Engineer: The target is a bacterial divalent cation tolerance protein. Its site spans strands bearing aromatic and acidic residues, neighbouring loops and part of a helix.

Target sequence: MNYIVIYITTPSLEKGQEIADILVKEKLAACVNVIPNISSTYFWQGNIEKDDESLLIIKTRKDKFENLEKRVKEVHPYSVPEIIALPIIAGSNDYLKWIDESLDRD

Starting minibinder, 91 residues: RSIEDEVAELARELNRLYELGETPALLLRNFFVRKVYRIAKKHGIKDVEVSEAEPPKAVGDGFAAYVHDGNLYAVYVDDGKVMATIRIPLN

Backbone model:
Amino acid sequence: MNYIVIYITTPSLEKGQEIADILVKEKLAACVNVIPNISSTYFWQGNIEKDDESLLIIKTRKDKFENLEKRVKEVHPYSVPEIIALPIIAGSNDYLKWIDESLDRD
Amino acid sequence: RSIEDEVAELARELNRLYELGETPALLLRNFFVRKVYRIAKKHGIKDVEVSEAEPPKAVGDGFAAYVHDGNLYAVYVDDGKVMATIRIPLN
Repeated sequence: MNYIVIYITTPSLEKGQEIADILVKEKLAACVNVIPNISSTYFWQGNIEKDDESLLIIKTRKDKFENLEKRVKEVHPYSVPEIIALPIIAGSNDYLKWIDESLDRD
Repeated sequence: RSIEDEVAELARELNRLYELGETPALLLRNFFVRKVYRIAKKHGIKDVEVSEAEPPKAVGDGFAAYVHDGNLYAVYVDDGKVMATIRIPLN
């Protein structure tokens, strides 16, 4: 099984939508869901920091990851964007076939 | 409190870290951009542009904020290299 889900956080819904459009148009992703508002909590310089961000849930193939990461780093406003991939261990056959068709389209 | 004042305060706080020299430049840039986006969102501004382009006014090393031609600029320079130029349109 060579399909993956990628999570990327973005600083705003507008930037998340922009990146989602790029990834689908350039056949780096079959589908991108954008969750408009998430709460992010992290340490910085001894303090707990909180930000409101957006989350991209990206469905694609494993062989797209390297080019997808490169493209996201070109357009993402953060110097160190959160980009992680999880394997899809099972999916409906019709949906997985659709992923292939989307990525391999003209 | 105005967006100009909040961004200027952020810049002053980050200048203290910059002068200490103990925080990597990419991490300072990352935090700066994250917090400018948060401040802009707090003020209802959706249009935030981040680049490494030269800002309209030359600034020294460290973090600076100023208004120019109806835009708020938030700028980070390290060893003469523009690490970030953030533009926020006002109005």

Analyst: The binder mainly uses its second helix, which holds every swapped position from 26 to 38. All structures and binding changes here are computed predictions, not measurements.

Engineer: Binder Asn30 hydrogen-bonds to the target backbone at Ser79 and Val80, while Phe31 rests against target Tyr42, Trp44 and Glu49. Is N30M+F31Y predicted to bind more strongly than the start, or more weakly?

Analyst: Far more weakly. Tyr31 adds a hydrogen bond to target Glu49, but Met30 only lies against Tyr78 and Val80. Losing the amide's backbone bonds may be costly, though the swaps aren't separated.

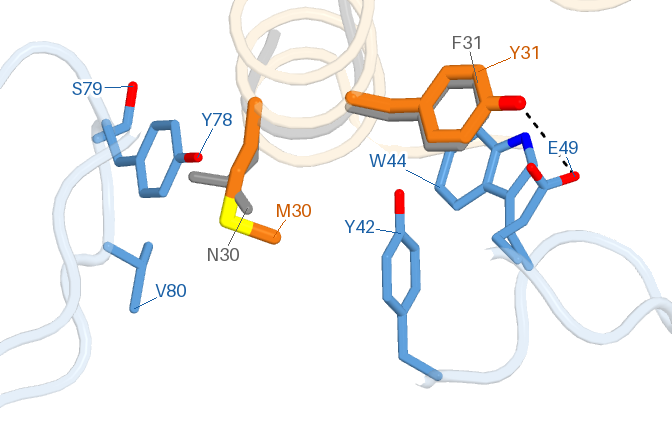
N30M+F31Y is shown near target Trp44, Glu49, Ser79 and Val80, with old side chains gray, new ones orange and target residues blue. In every panel, a dashed line is a polar contact in that particular model; some don't hold up in repeat predictions, and the text doesn't count them.

Engineer: Leu17, in the binder's first helix, touches target Trp44 and Gln45. Phe31 also meets Trp44, and Tyr37 covers target Pro11, Ser12 and Pro77. Is L17I+F31L+Y37F expected to bind worse?

Analyst: Yes, far worse. Its placement is too uncertain for contacts to explain why, and the start remains the incumbent.

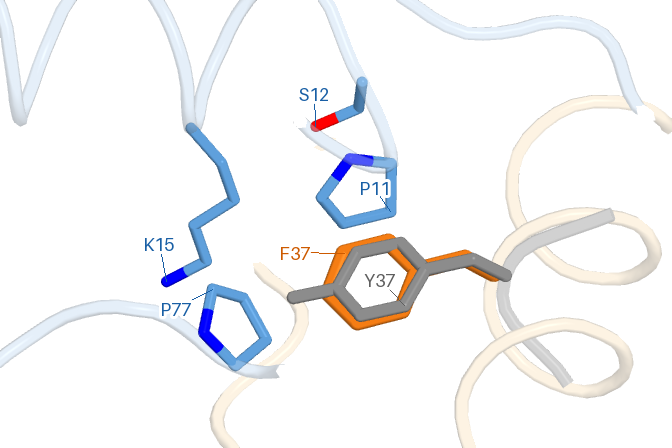
Y37F is shown with target Pro11, Ser12, Lys15 and Pro77.

Engineer: Binder Arg29 hydrogen-bonds to target Ser79 and the Pro77 backbone. Does R29Q leave predicted binding unchanged?

Analyst: No, it goes up, making this variant the incumbent. Gln29 keeps both bonds, settles against Ser79 and bonds to its backbone too. A shorter amide, able to donate and accept hydrogen bonds, seems to suit this target loop.

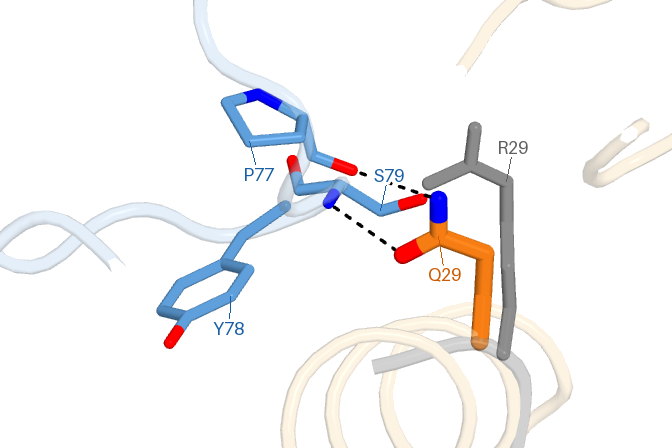
R29Q is shown with target Pro77, Tyr78 and Ser79.

Engineer: Binder Phe31 sits against target Tyr42, Trp44 and Glu49, and Tyr37 against Pro11, Ser12 and Pro77. Can F31Y+Y37F be regarded as beneficial?

Analyst: Yes, it is predicted to help, and both swaps carry forward. Tyr31 gives up target Tyr42, Phe37 trades Pro77 for Lys15, and the binder's own Glu49 gains a salt bridge to that lysine. This rearrangement may help, but neither swap is isolated.

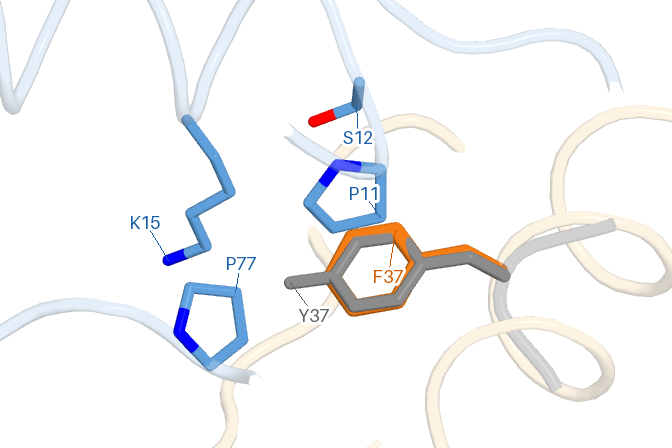
Y37F appears beside target Pro11, Ser12, Lys15 and Pro77.

Engineer: Binder Leu27 touches target Trp44, Gln29 bonds to Pro77 and Ser79, and Val50, on the binder's first strand, meets Pro77. Does L27N+Q29S+V50I send modelled binding up, down or flat?

Analyst: Down, sharply. Asn27 and Ile50 keep their partners, but Ser29 retains only one bond, to target Ser79. Serine is probably too short to reach the backbone, though the other swaps may contribute.

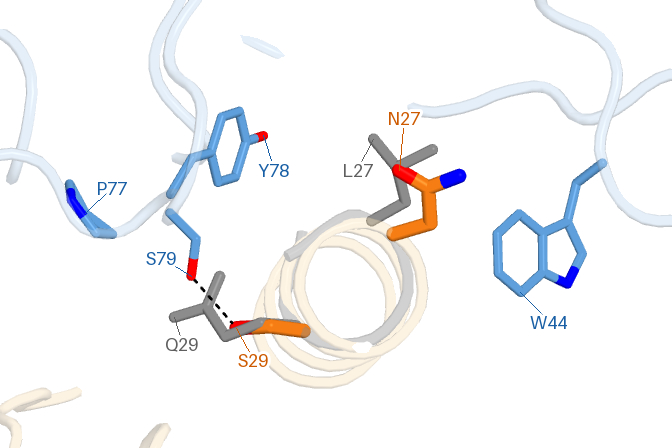
L27N+Q29S is shown with target Trp44, Pro77 and Ser79.

Engineer: Binder Leu28 touches target Trp44. Arg34 lies against target Tyr42 and Tyr78 and forms salt bridges with Asp51 and Glu53. Is L28M+R34F stronger or weaker than the incumbent?

Analyst: Weaker, by prediction. Met28 only grazes Trp44. Phe34 keeps those four neighbours but cannot pair with the acids, a plausible cause of the decline.

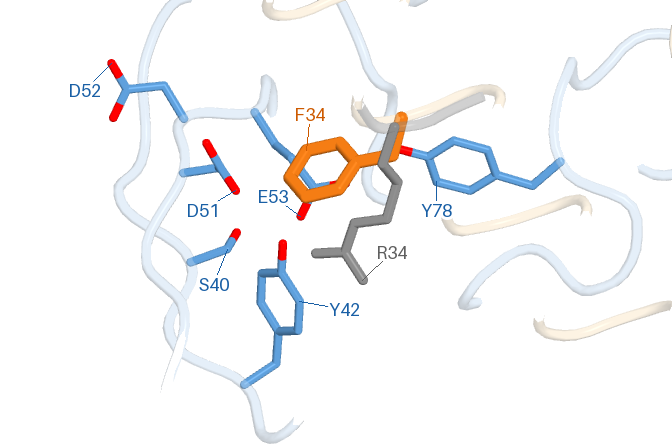
R34F is shown among target Tyr42, Asp51, Glu53 and Tyr78.

Engineer: Thr23, in a binder loop, hydrogen-bonds to target Gln45. Leu26 touches target Ser79 and Val80, and Arg38 pairs with Asp51. Is T23V+L26E+R38K expected to bind worse?

Analyst: No, better, and it becomes the incumbent. Val23 meets target Trp44, Glu26 keeps leucine's partners, and Lys38 holds the salt bridge while bonding to the target's Lys50 backbone. Nonpolar cover for the tryptophan and the added bond could both contribute.

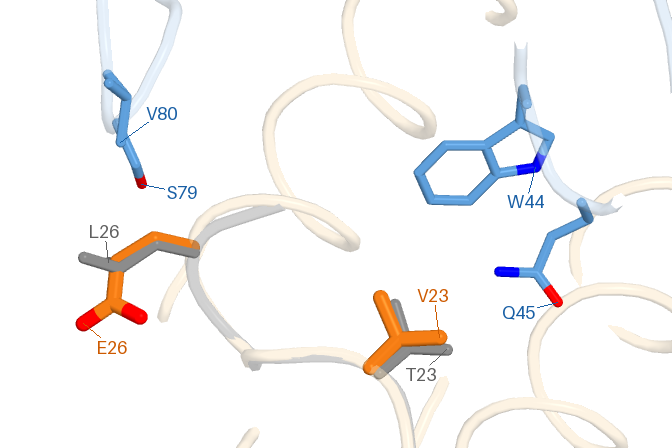
T23V+L26E is shown with target Trp44, Gln45, Ser79 and Val80.

Engineer: Binder Val33 nestles against target Pro77 and Tyr78. Does V33L leave computed binding unchanged?

Analyst: No, it goes down. Leu33 has the same partners, so contacts alone don't explain it. Perhaps the space fits compact valine better than a longer side chain.

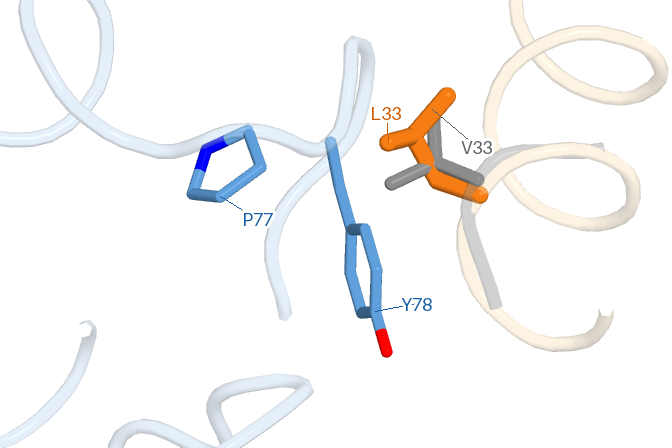
V33L is shown against target Pro77 and Tyr78.

Engineer: Binder Val23 and Tyr31 touch target Trp44, with Tyr31 also meeting target Glu49. Met83, on the binder's fourth strand, brushes Ser79. Is V23A+Y31R+M83L beneficial?

Analyst: No, it is predicted to be detrimental. Arg31 gains a salt bridge to target Glu49 and a hydrogen bond to Tyr42, while Ala23 and Leu83 make no lasting contact. The polar gains may not repay thinner hydrophobic cover around Trp44.

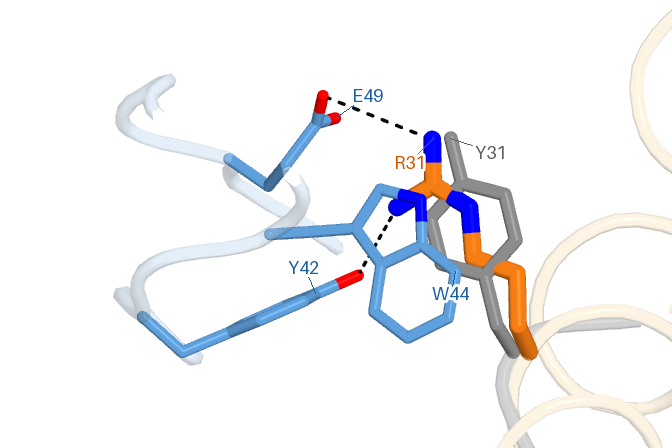
Y31R is shown with target Tyr42, Trp44 and Glu49.

Engineer: Binder Asn30 bonds to the target backbone at Ser79 and Val80, Phe37 covers Pro11, Ser12 and Lys15, and Lys38 engages Lys50 and Asp51. Is the prediction for N30V+F37G+K38N up, down or flat?

Analyst: Down. Val30 loses the backbone bonds, Gly37 loses the packing, and Asn38 reaches the target's Asp52 backbone but forms no salt bridge. Any of these could matter, and glycine may also loosen the helix.

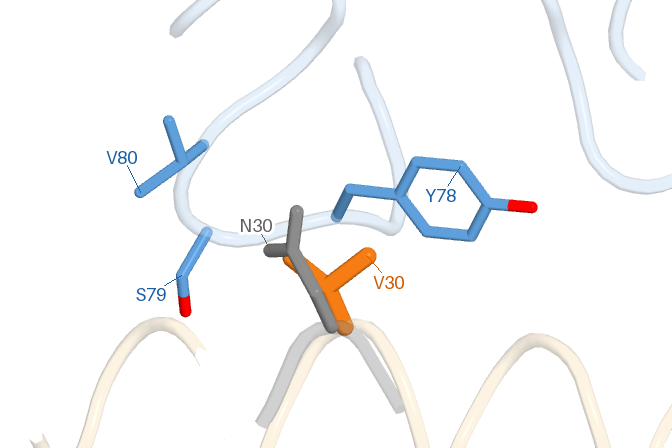
N30V is shown with target Tyr78, Ser79 and Val80.

Engineer: Binder Tyr31 leans on target Trp44 and Glu49. Does the reversal Y31F make a stronger binder or a weaker one?

Analyst: Neither; predicted binding is about equal, so Tyr31 stays. Phe31 keeps both partners and adds target Tyr42. The hydroxyl looks dispensable, which suggests Y37F drove the earlier paired gain.

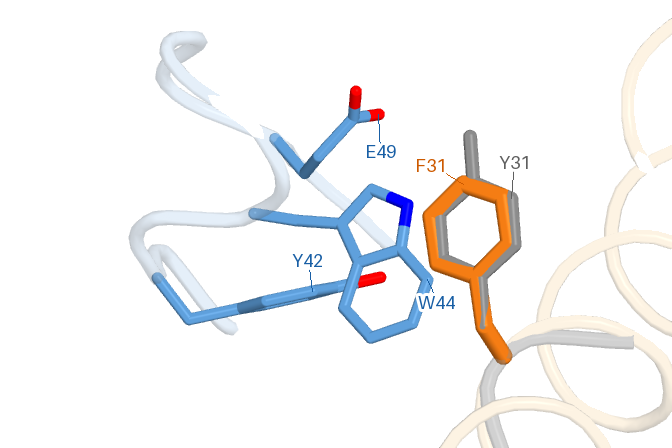
Y31F is shown with target Tyr42, Trp44 and Glu49.

Engineer: Binder Arg34 pairs with target Asp51 and Glu53, and Val48, in a binder loop, skims Lys15. Is R34Q+V48I expected to bind worse?

Analyst: Yes, worse. Gln34 hydrogen-bonds to target Tyr42 and Asp51, and the Ile48 backbone bonds to Lys15. Neutral bonds probably cannot replace the salt bridges. That fits R34F too, although neither arginine swap comes alone.

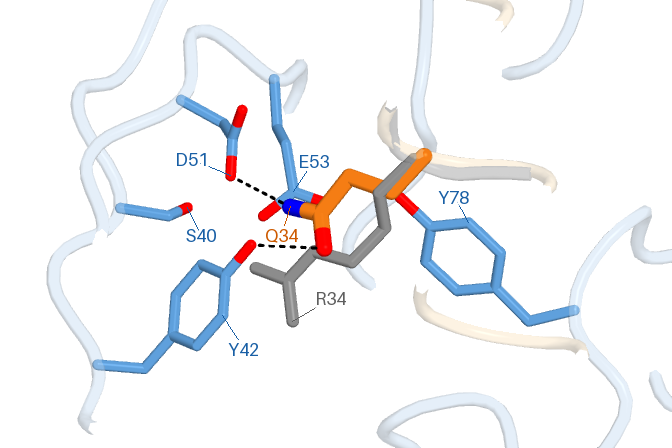
R34Q is shown among target Tyr42, Asp51, Glu53 and Tyr78.

Engineer: Binder Leu28 touches target Trp44. Does L28M alone leave modelled binding unchanged?

Analyst: Yes, essentially, and Leu28 stays. Methionine offers similar nonpolar contact with Trp44. That points to R34F as the likely liability in L28M+R34F.

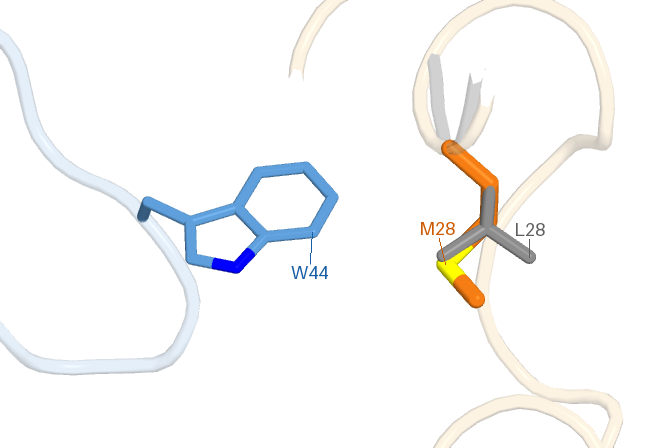
L28M is shown beside target Trp44.

Engineer: Binder Phe37 covers target Pro11, Ser12 and Lys15. Can F37W be counted as a predicted benefit?

Analyst: No, it is detrimental. Trp37 meets target Pro77 in place of Lys15, and binder Lys46 loses touch with target Glu14. Tyrosine at 37 also reaches Pro77, so the smaller phenyl ring may sit best toward Lys15.

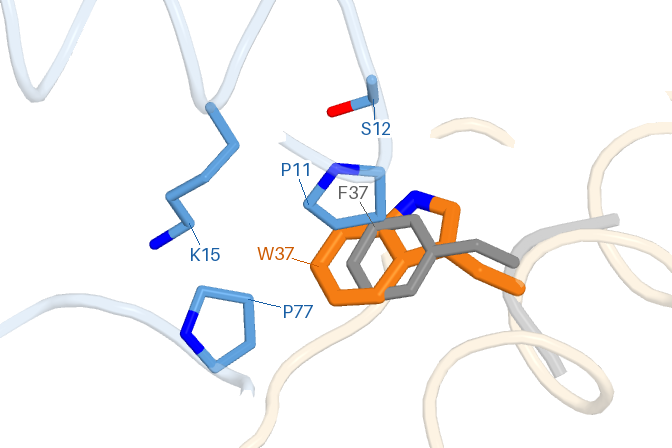
F37W is shown with target Pro11, Ser12, Lys15 and Pro77.

Engineer: Binder Leu17 touches target Trp44 and Gln45, and Val23 touches Trp44. Is expected binding up, down or flat with L17Y+V23I?

Analyst: Flat, so the incumbent stands. Tyr17 keeps only Gln45, while Ile23 reaches both target residues. One swap may offset the other, or this edge may simply be tolerant.

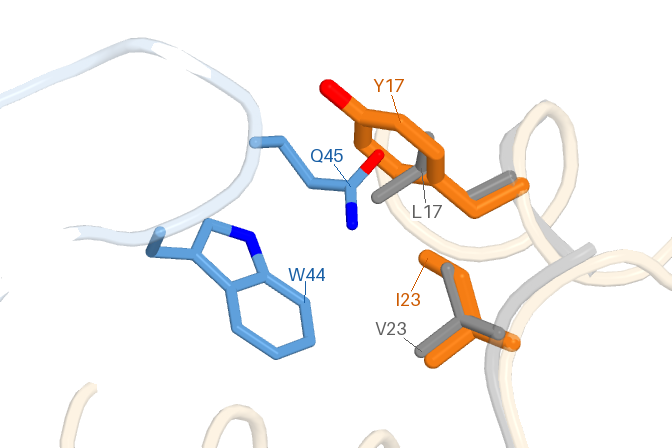
L17Y+V23I is shown with target Trp44 and Gln45.

Engineer: Binder Glu26 lies along target Ser79 and Val80, and Tyr31 along target Trp44 and Glu49. Is E26I+Y31A stronger or weaker than the incumbent?

Analyst: Weaker, as modelled. Ile26 keeps the same partners, but Ala31 touches only Trp44, and binder Lys35 loses its salt bridge to target Asp51. Removing the ring is a plausible cause, though it isn't isolated.

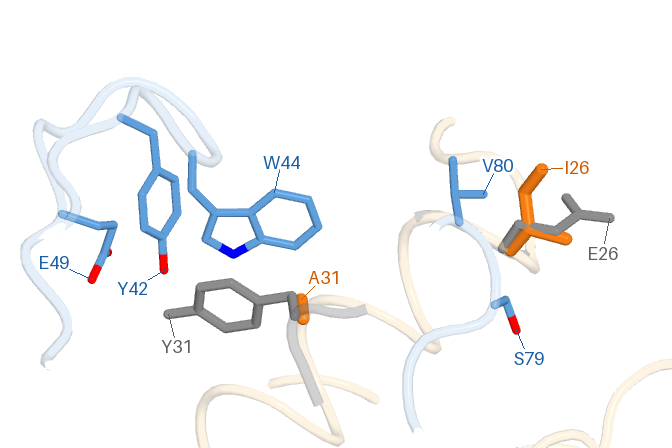
E26I+Y31A is shown with target Trp44, Glu49, Ser79 and Val80.

Engineer: Which design comes out best overall?

Analyst: The one carrying T23V+L26E+R29Q+F31Y+Y37F+R38K. It is predicted to bind far better than the start, with a confidently modelled interface.

Its sequence: RSIEDEVAELARELNRLYELGEVPAELLQNYFVRKVFKIAKKHGIKDVEVSEAEPPKAVGDGFAAYVHDGNLYAVYVDDGKVMATIRIPLN

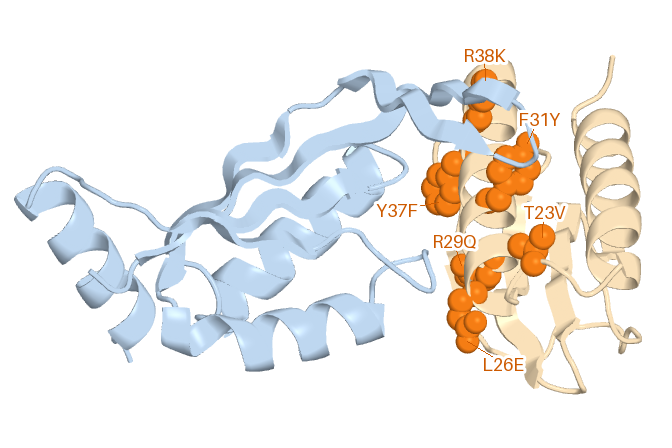
The whole final complex shows the target in pale blue, the binder in pale orange and side chains changed from the start as orange spheres.

Engineer: What does this target want from a binder?

Analyst: The predictions favor a helix that matches several patches at once. Along the target loop from Pro77 to Val80, they favor amides at binder positions 29 and 30 to bond with the backbone, and a compact valine at 33. Gln29 is the only gain shown by a single swap.

Facing target Glu49, Asp51 and Glu53, they favor positive side chains: Arg34 has the best support, with Lys35 and Lys38 adding salt bridges. Around target Trp44, they favor nonpolar contacts from binder positions 23 and 28, and either tyrosine or phenylalanine at 31. Against target Pro11, Ser12 and Lys15, phenylalanine fares best at 37.

They argue against leucine at 33 and tryptophan at 37. With less certainty, because those swaps come in groups, they also argue against replacing the two amides, neutralizing Arg34, or stripping the rings from 31 and 37.